# Substitutions in an antibody Fv designed against CheW

The target is the purine-binding chemotaxis protein CheW from unclassified Synechococcales.

Target sequence: MAQTPIVESEYLSQLTDIDATLQGERYLGCHLVPNLTVALSVQKITEVLTIPTAAVTPIPRMSPWVMGVYNWRGEVLWVVDLGHLLGLTPWYQQTTSASFHNMLIARTEDATSSTKMGQKMIGLAVGQVQDIETLDPKTKQPASKSIASPELAPFLRGYWLRESGDLLACLDVDAVFSMIAK

Starting Fv, with heavy (HC) and light (LC) chains each numbered sequentially: VH: QVQLQESGPGLVKPSETLSLTCTVSGGSLEDHLLSWIRQPPGKGLEWIGYIFNEDPTKYNPSLKSRVTISVDTAKNQFSLNLNSVTAADTAVYYCARKNANLINPNSPENRLRVWGQGTPVTVSS VL: DIVMTQSPLSLPVTPGEPASMSCRSSQSLLNSYGNNDLDWYLQKPGQSPQLLIYLASNRFSGVSDRFSGSGSGTNFTLKISRVEAEDVGVYYCMQGLTLPFTFGPGTKVDIK

Co-folded model of the target and the binder:
Amino acid sequence: MAQTPIVESEYLSQLTDIDATLQGERYLGCHLVPNLTVALSVQKITEVLTIPTAAVTPIPRMSPWVMGVYNWRGEVLWVVDLGHLLGLTPWYQQTTSASFHNMLIARTEDATSSTKMGQKMIGLAVGQVQDIETLDPKTKQPASKSIASPELAPFLRGYWLRESGDLLACLDVDAVFSMIAK
Amino acid sequence: QVQLQESGPGLVKPSETLSLTCTVSGGSLEDHLLSWIRQPPGKGLEWIGYIFNEDPTKYNPSLKSRVTISVDTAKNQFSLNLNSVTAADTAVYYCARKNANLINPNSPENRLRVWGQGTPVTVSS
Amino acid sequence: DIVMTQSPLSLPVTPGEPASMSCRSSQSLLNSYGNNDLDWYLQKPGQSPQLLIYLASNRFSGVSDRFSGSGSGTNFTLKISRVEAEDVGVYYCMQGLTLPFTFGPGTKVDIK
């Protein structure tokens, strides 16, 4: 939405003592499948990478949505097909070639949300990554079952209505970590 | 089956406020784009605006300075107020609604498929 | 604002014969999901508009398979394979991509 944190204008400078931190927070949009876009708080994302499929080493006898492990800065990072984890079409069943993956390195500071693999970081494979938007968390509406399927709703913190009438879902990254920890 | 029905006065004097109400039966207001559309005599359709949950209401820029759409959840109704009307505001007024959902953008429920019968409004002195 | 145009504005038809009408938008209606956000409505005499075709080519439930929609980007076509008397009315296209949502001027279909 806004290109700057606070639009510097004579009108805005004349408003009461509105703190710059009230303008909104930054979110990264991405597709999980062609028909679904979600937003993640930038504060929950350490890094955004494009990696070759061959760089992910499959690990046998894991949940179907676990893609394997990736060597990130000398450390083992688990990689998960986020859409598949949420009950959507797996990456290997989509129509696009998957020689590369977009990967969000997500983090949690909540020890109870840590994965059972002991990591506070995980690689989330996603579809096309979109621009960063500034969104006001106070204008986010609660998700209901009429807006999201029962499988998806537990992983959402709410949604925003874009001017076009499209809904933009806010992903609950900590809920994703909790699901993985099972 | 969801049904929509417009109601309000059929005759409004110039410079006054046109007020219409849409009553929704057989369904809820929540999580739907609740819309108003109008059709001047012998002419095409013009989208007026919609209201969705607690989001800021959206209006056609051509009418934005004069129009208000609001919801009365206790009566399961939503309303249109159009200020300072002129003869150009003479039209049949329709309410309509559509769902919003995140997963199935190809669903016909996400289109304007449920319309009221329309209510004619004449602006005349 | 996206301007919608339709041609012809008046379309006299003979029952049993095919009919075709077009809709053009001032900019592409392709959305981020890869769909064209273009819906077709029929307004029969004395009635409210009713949905026929959504997202350019999908027939709404209960709509006869005599109706078909096609096109992409800025050019769209509605076809009726065999016109019947009940098809009389005004056909509107509508774009739902960008506010304000806008309708075409309509194609009035009448029996000759």

All structures and effects on binding here are a prediction model's presumably reasonable guesses, not measurements.

## HC and LC loops along target residues 141–167

The first variant combines HC Asp31→Leu with LC Gly96→Ala. The aspartate hydrogen-bonds to target Ser144 and Ser146 and rests against Ile147, while the glycine grazes target Ser164. Predicted binding is weaker, so the starting design remains the parent. The complex cannot be modelled reliably. Leucine's side chain cannot hydrogen-bond to the serines, but either substitution could be responsible.

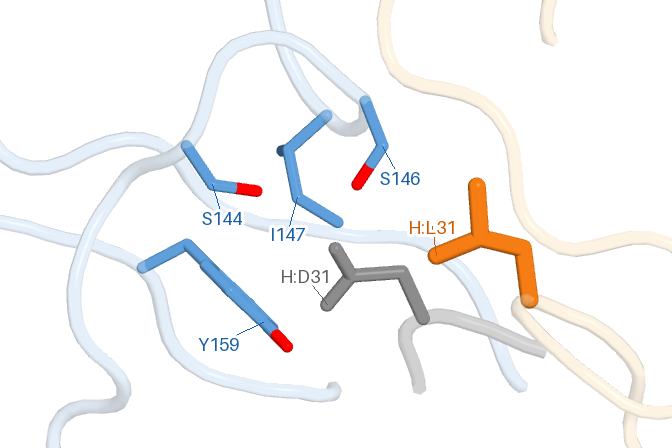
HC Asp31→Leu beside target Ser144, Ser146, Ile147 and Tyr159, with the old side chain gray, the new one orange and target residues blue. Here and below, any dashes link polar atoms that lie close in one sampled model; the discussion ignores those that don't recur across predictions.

HC Pro56→Leu and HC Lys58→Arg replace two CDR-H2 residues that have no lasting contact with CheW. The pair strengthens predicted binding and is carried forward. HC Leu56 now lies against target Gln141 and Leu161, and HC Arg58 just reaches the latter. Better burial of the hydrophobic target Leu161 is a plausible reason, although the two substitutions are not tested separately.

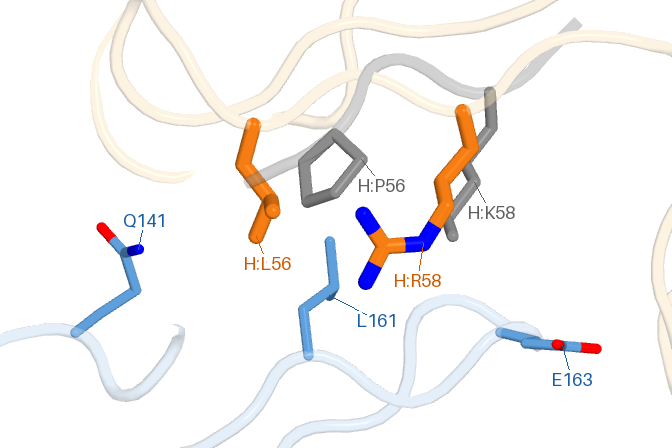
HC Pro56→Leu and HC Lys58→Arg with target Gln141, Leu161 and Glu163.

In CDR-H3, HC Ala100→Ile enlarges a residue that sits against target Leu167. Predicted binding is much weaker, and alanine stays. No dependable pose emerges, perhaps because the branched side chain needs more room than the site offers.

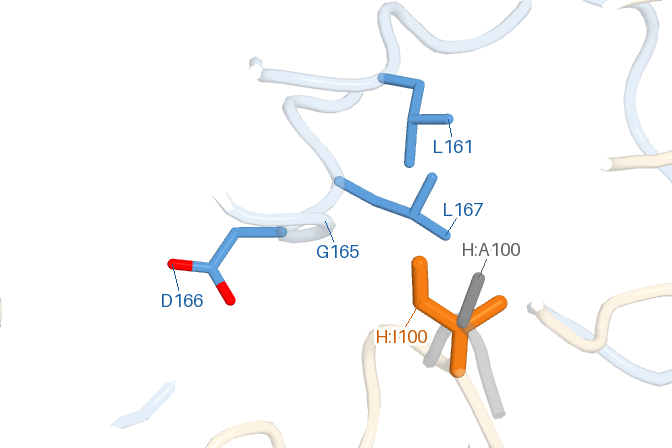
HC Ala100→Ile with target Leu161, Gly165, Asp166 and Leu167.

HC Asp31→Glu is paired with HC Tyr50→Trp. In the parent, the aspartate contacts target Ser146 and Ile147, while the tyrosine touches target Leu161 and hydrogen-bonds to the backbone of target Glu163. This variant is predicted to bind more weakly and is dropped. Glutamate preserves the aspartate's contacts, whereas tryptophan shifts onto target Ser164 and Gly165. Loss of the tyrosine's hydrogen bond may contribute, but its effect is not isolated.

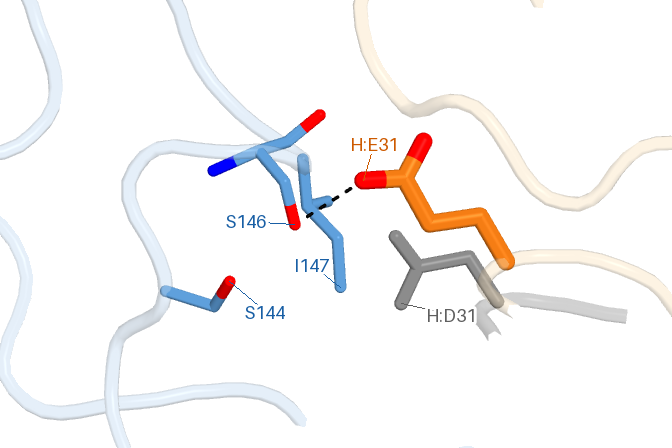
HC Asp31→Glu with target Ser144, Ser146 and Ile147.

LC Phe101→Trp alters a CDR-L3 ring that leans on target Ser164. Predicted binding is stronger, and the variant becomes the parent. Tryptophan keeps that contact and adds a hydrogen bond to the backbone of target Glu163, probably through the ring NH that phenylalanine lacks.

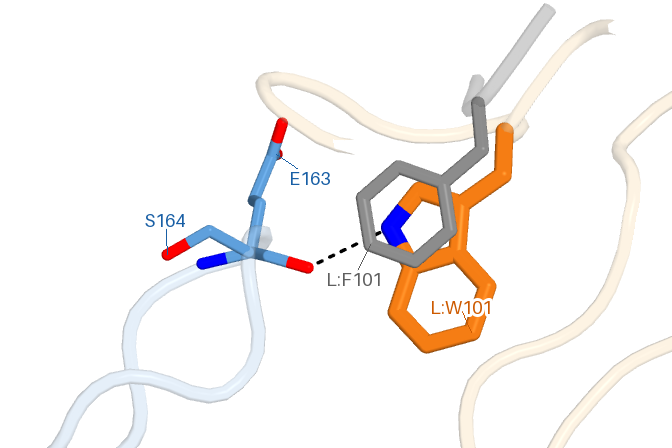
LC Phe101→Trp with target Glu163 and Ser164.

HC Asp55→Ser removes a charge from a position with no stable target contact. Predicted binding is essentially unchanged, and aspartate is retained. Serine only brushes target Gln141, while HC Leu56 loses its contact with that residue, suggesting little net gain at this edge.

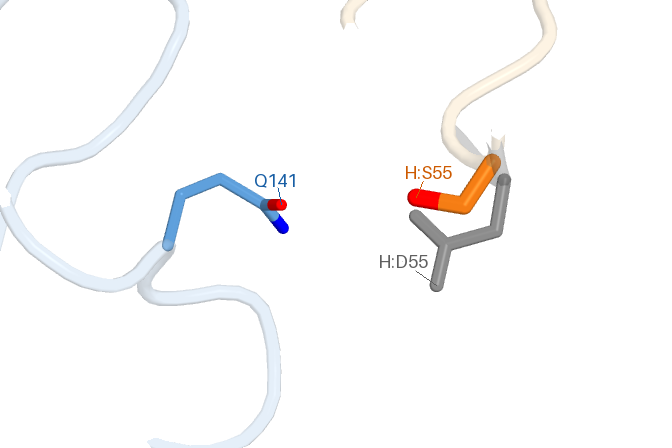
HC Asp55→Ser with target Gln141.

HC Ala100→Asp places an acid where the methyl group meets target Leu167. The result is weaker predicted binding, so the parent stands. Aspartate still reaches the leucine but lies close to target Asp166. Repulsion between the two acids probably adds to the cost of a larger side chain.

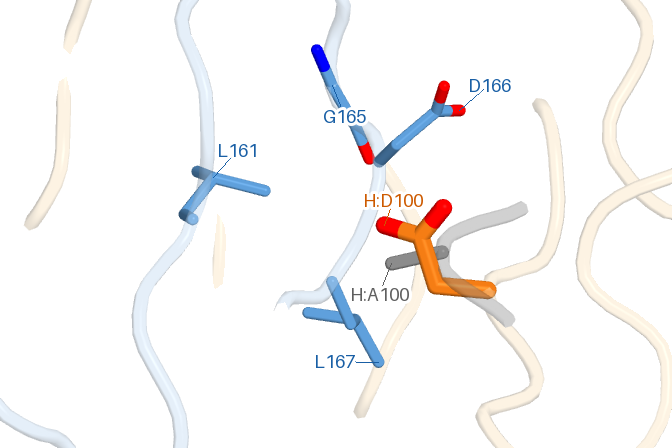
HC Ala100→Asp with target Leu161, Gly165, Asp166 and Leu167.

## The CDR-H3 flank and the LC loops

HC Asn104→Gln lengthens an amide side chain that skims target Asn35. Predicted binding stays about the same, and the substitution is not kept. Glutamine makes the same marginal contact, so the extra reach appears to offer little.

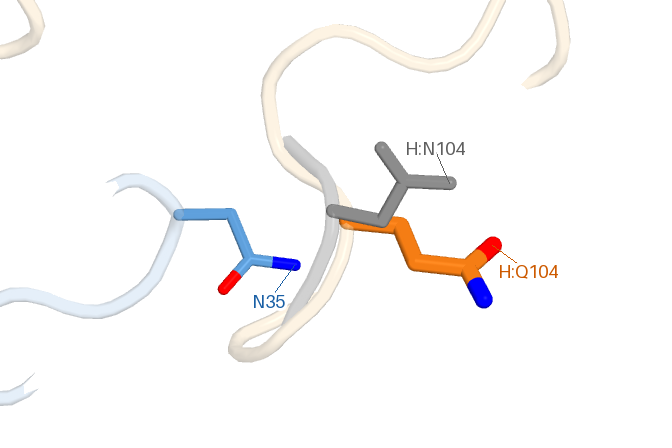
HC Asn104→Gln with target Asn35.

LC Ser32→His is introduced with LC Leu99→Val. The serine lightly touches target His31, Gln130 and Arg162, and the leucine holds target Glu163 through packing and a backbone hydrogen bond. Together they give stronger predicted binding, and both enter the parent. Histidine lies against target Gln130 and Arg162 and hydrogen-bonds to each, while valine preserves the leucine's contacts. HC Arg58 also gains a hydrogen bond to the backbone of target Arg162. Fuller coverage around that target arginine may explain the gain, which cannot be assigned to either substitution alone.

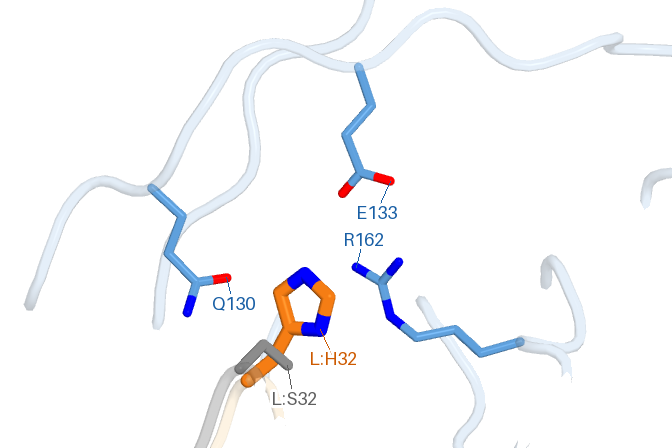
LC Ser32→His with target Gln130, Glu133 and Arg162.

## CDR-H1, CDR-H3 and neighbouring loops

HC Asp31→Glu is now made alone, at the residue that hydrogen-bonds to target Ser144 and Ser146 and touches Ile147. Predicted binding weakens, and aspartate stays. Glutamate keeps these contacts, but HC Asn101 loses hydrogen bonds to target Gly165 and Asp166. The longer side chain may reach the serines only by shifting the Fv.

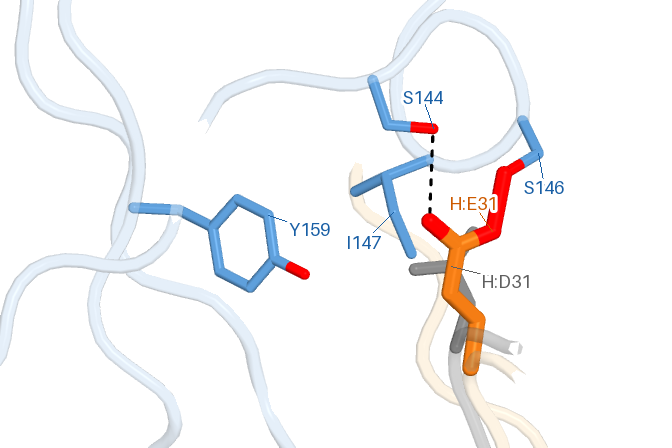
HC Asp31→Glu with target Ser144, Ser146, Ile147 and Tyr159.

HC Ala100→Arg puts a long, positive side chain at the contact with target Leu167. Binding is predicted to be far weaker, and the variant is discarded. Arginine touches that leucine and hydrogen-bonds to the backbone of target Gly165, but HC Arg58 lets go of target Arg162 and Glu163. Since hydrophobic, acidic and basic replacements all fare worse than alanine, size is the likeliest constraint.

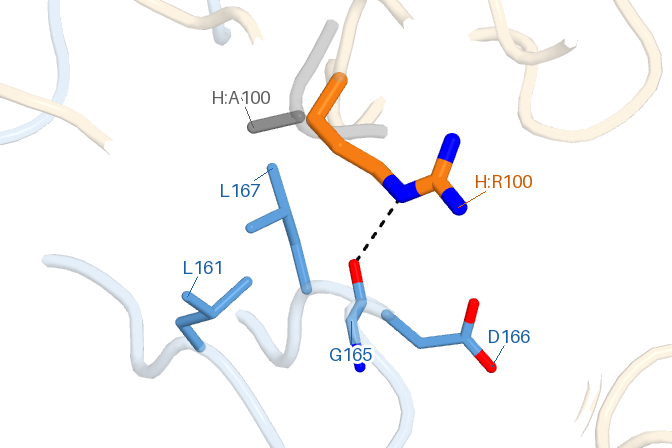
HC Ala100→Arg with target Leu161, Gly165, Asp166 and Leu167.

HC Ile103→Val trims a side chain that rests on target Leu36. Predicted binding is weaker, so isoleucine is kept. Valine only grazes target Asn35 and Leu36, and HC Asn101 loses hydrogen bonds to target residues 165–167. Isoleucine's extra carbon may help seat the loop.

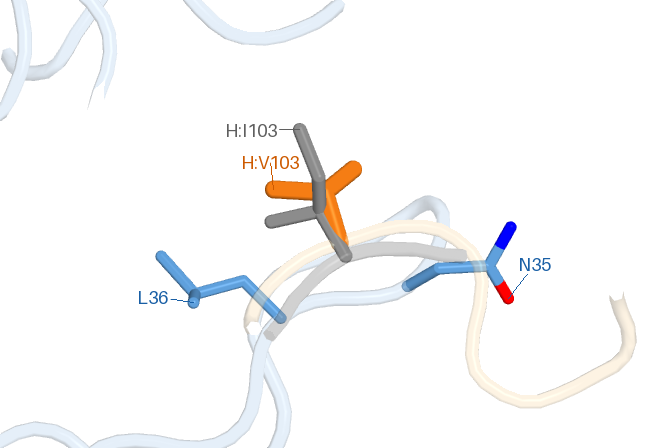
HC Ile103→Val with target Asn35 and Leu36.

Another variant joins HC Asp31→Glu to LC Leu97→Phe. The aspartate engages target Ser144, Ser146 and Ile147, and the leucine sits at the fringe of target Glu163 and Ser164. With weaker predicted binding, the pair is not adopted. Both positions keep their contacts, so the ring adds no evident packing. The glutamate, unfavorable by itself, could account for the result.

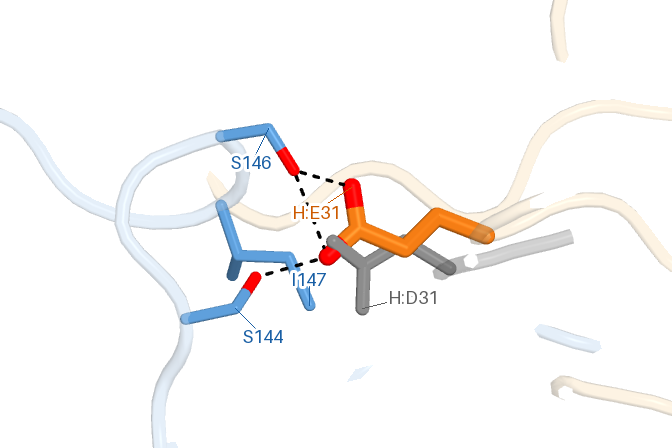
HC Asp31→Glu with target Ser144, Ser146 and Ile147.

## CDR-L3 and CDR-H2

LC Trp101→Asn replaces the ring that hydrogen-bonds to the backbone of target Glu163. The substitution weakens predicted binding and is left behind. Asparagine makes no persistent target contact. Although it can donate a hydrogen bond, it is probably too short to span the gap.

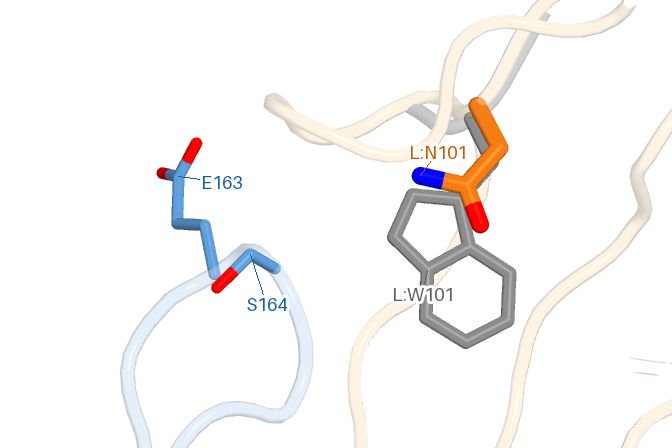
LC Trp101→Asn with target Glu163 and Ser164.

HC Asp55→Met and LC Leu97→Val change two peripheral residues, the first brushing target Gln141 and the second target Glu163 and Ser164. Predicted binding is weaker than the parent's, and neither is kept. Methionine finds no stable partner, and valine stays peripheral. HC Leu56 and HC Asn101 lose target contacts, but nothing at the substituted sites clearly explains why.

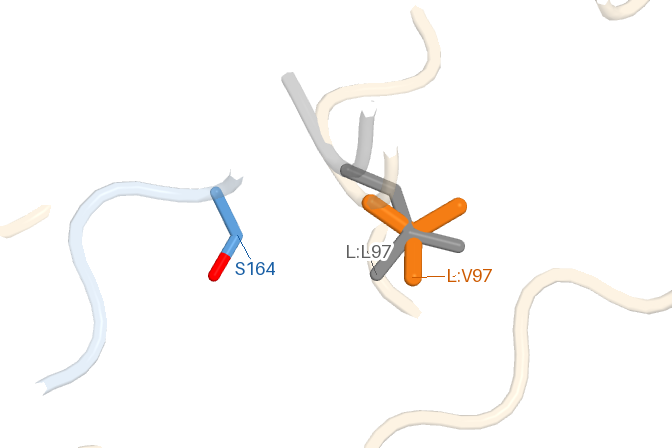
LC Leu97→Val with target Ser164.

## CDR-H3 beside target Asn35 and Leu36

HC Leu102→Arg replaces a residue nestled among target Leu36, Ile147, Ala148, Tyr159 and Leu167. Predicted binding becomes stronger, making this variant the parent. Arginine hydrogen-bonds to target Asn35 and lies against it and target Leu36 and Leu152. Its aliphatic stem plausibly preserves some hydrophobic packing while its tip gains a polar partner. Wider adjustments may also matter: LC His32 reaches target Glu133 and LC Tyr33 reaches target His31, while HC Ala100 leaves target Leu167.

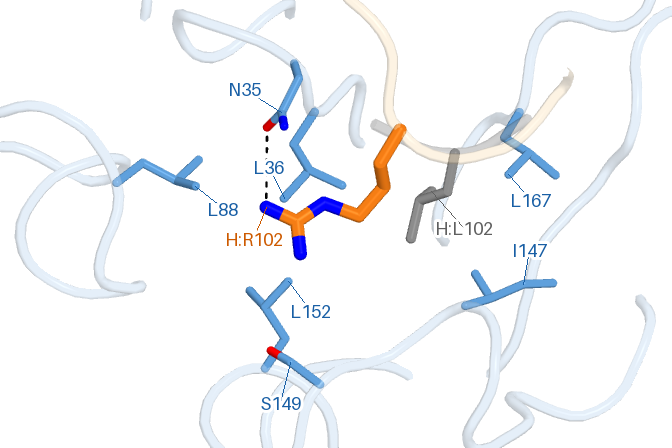
HC Leu102→Arg with target residues including Asn35, Leu36, Ile147, Leu152 and Leu167.

HC Asn104→Val changes a residue in glancing contact with target Pro34 and Asn35. Predicted binding is much weaker, so asparagine remains. Valine has no lasting target contact, LC Tyr33 loses a hydrogen bond to target Thr37, and LC Asp37 approaches the like-charged target Asp166. These changes do not fully explain so large a loss. Because glutamine is tolerated in an earlier parent, a branched, nonpolar residue may disturb the loop's shape.

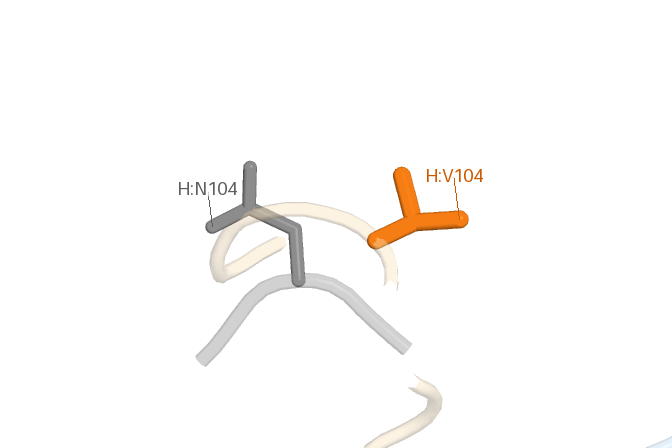
HC Asn104→Val, with the parent overlaid on the variant's pose and no target residue near enough to draw.

## The interface as a whole

The best design carries HC Pro56→Leu, Lys58→Arg and Leu102→Arg, together with LC Ser32→His, Leu99→Val and Phe101→Trp. Its predicted binding is much stronger than that of the starting Fv, and its interface is modelled with confidence.

Final sequence: VH: QVQLQESGPGLVKPSETLSLTCTVSGGSLEDHLLSWIRQPPGKGLEWIGYIFNEDLTRYNPSLKSRVTISVDTAKNQFSLNLNSVTAADTAVYYCARKNANRINPNSPENRLRVWGQGTPVTVSS VL: DIVMTQSPLSLPVTPGEPASMSCRSSQSLLNHYGNNDLDWYLQKPGQSPQLLIYLASNRFSGVSDRFSGSGSGTNFTLKISRVEAEDVGVYYCMQGLTVPWTFGPGTKVDIK

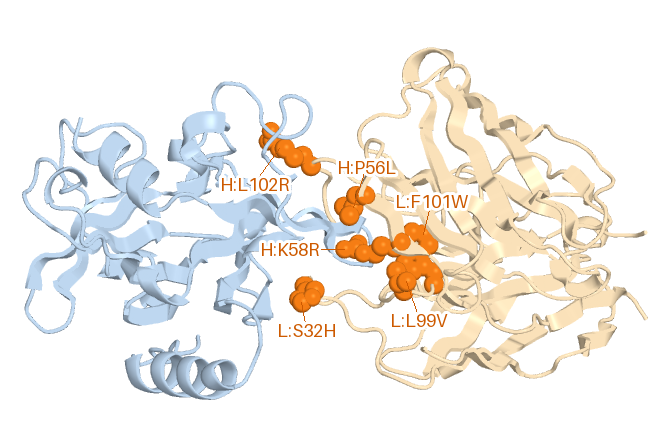
The final complex, with CheW pale blue, the Fv pale orange and side chains that differ from the start as orange spheres.

The predictions favor a binder that covers the target's hydrophobic Tyr159, Leu161 and Leu167 while hydrogen-bonding to the adjoining backbone at residues 161–164. Aromatic HC Phe52 and aliphatic HC Leu56 provide the cover. HC Tyr50, HC Arg58, HC Lys98 and LC Trp101 supply donors long enough to reach the backbone, and LC Val99 sits against target Glu163.

Around this core, the predictions favor a short acid at HC 31 facing target Ser146, arginine at HC 102 beside target Asn35 and Leu36, and a polar amide at HC 104. Polar aromatic residues at LC 32 and 33 extend the interface toward target His31, Thr37, Gln130 and Arg162. The changes to avoid are enlarging HC Ala100, placing an acid near target Asp166, lengthening HC Asp31, shortening HC Ile103 or LC Trp101, and putting valine at HC 104.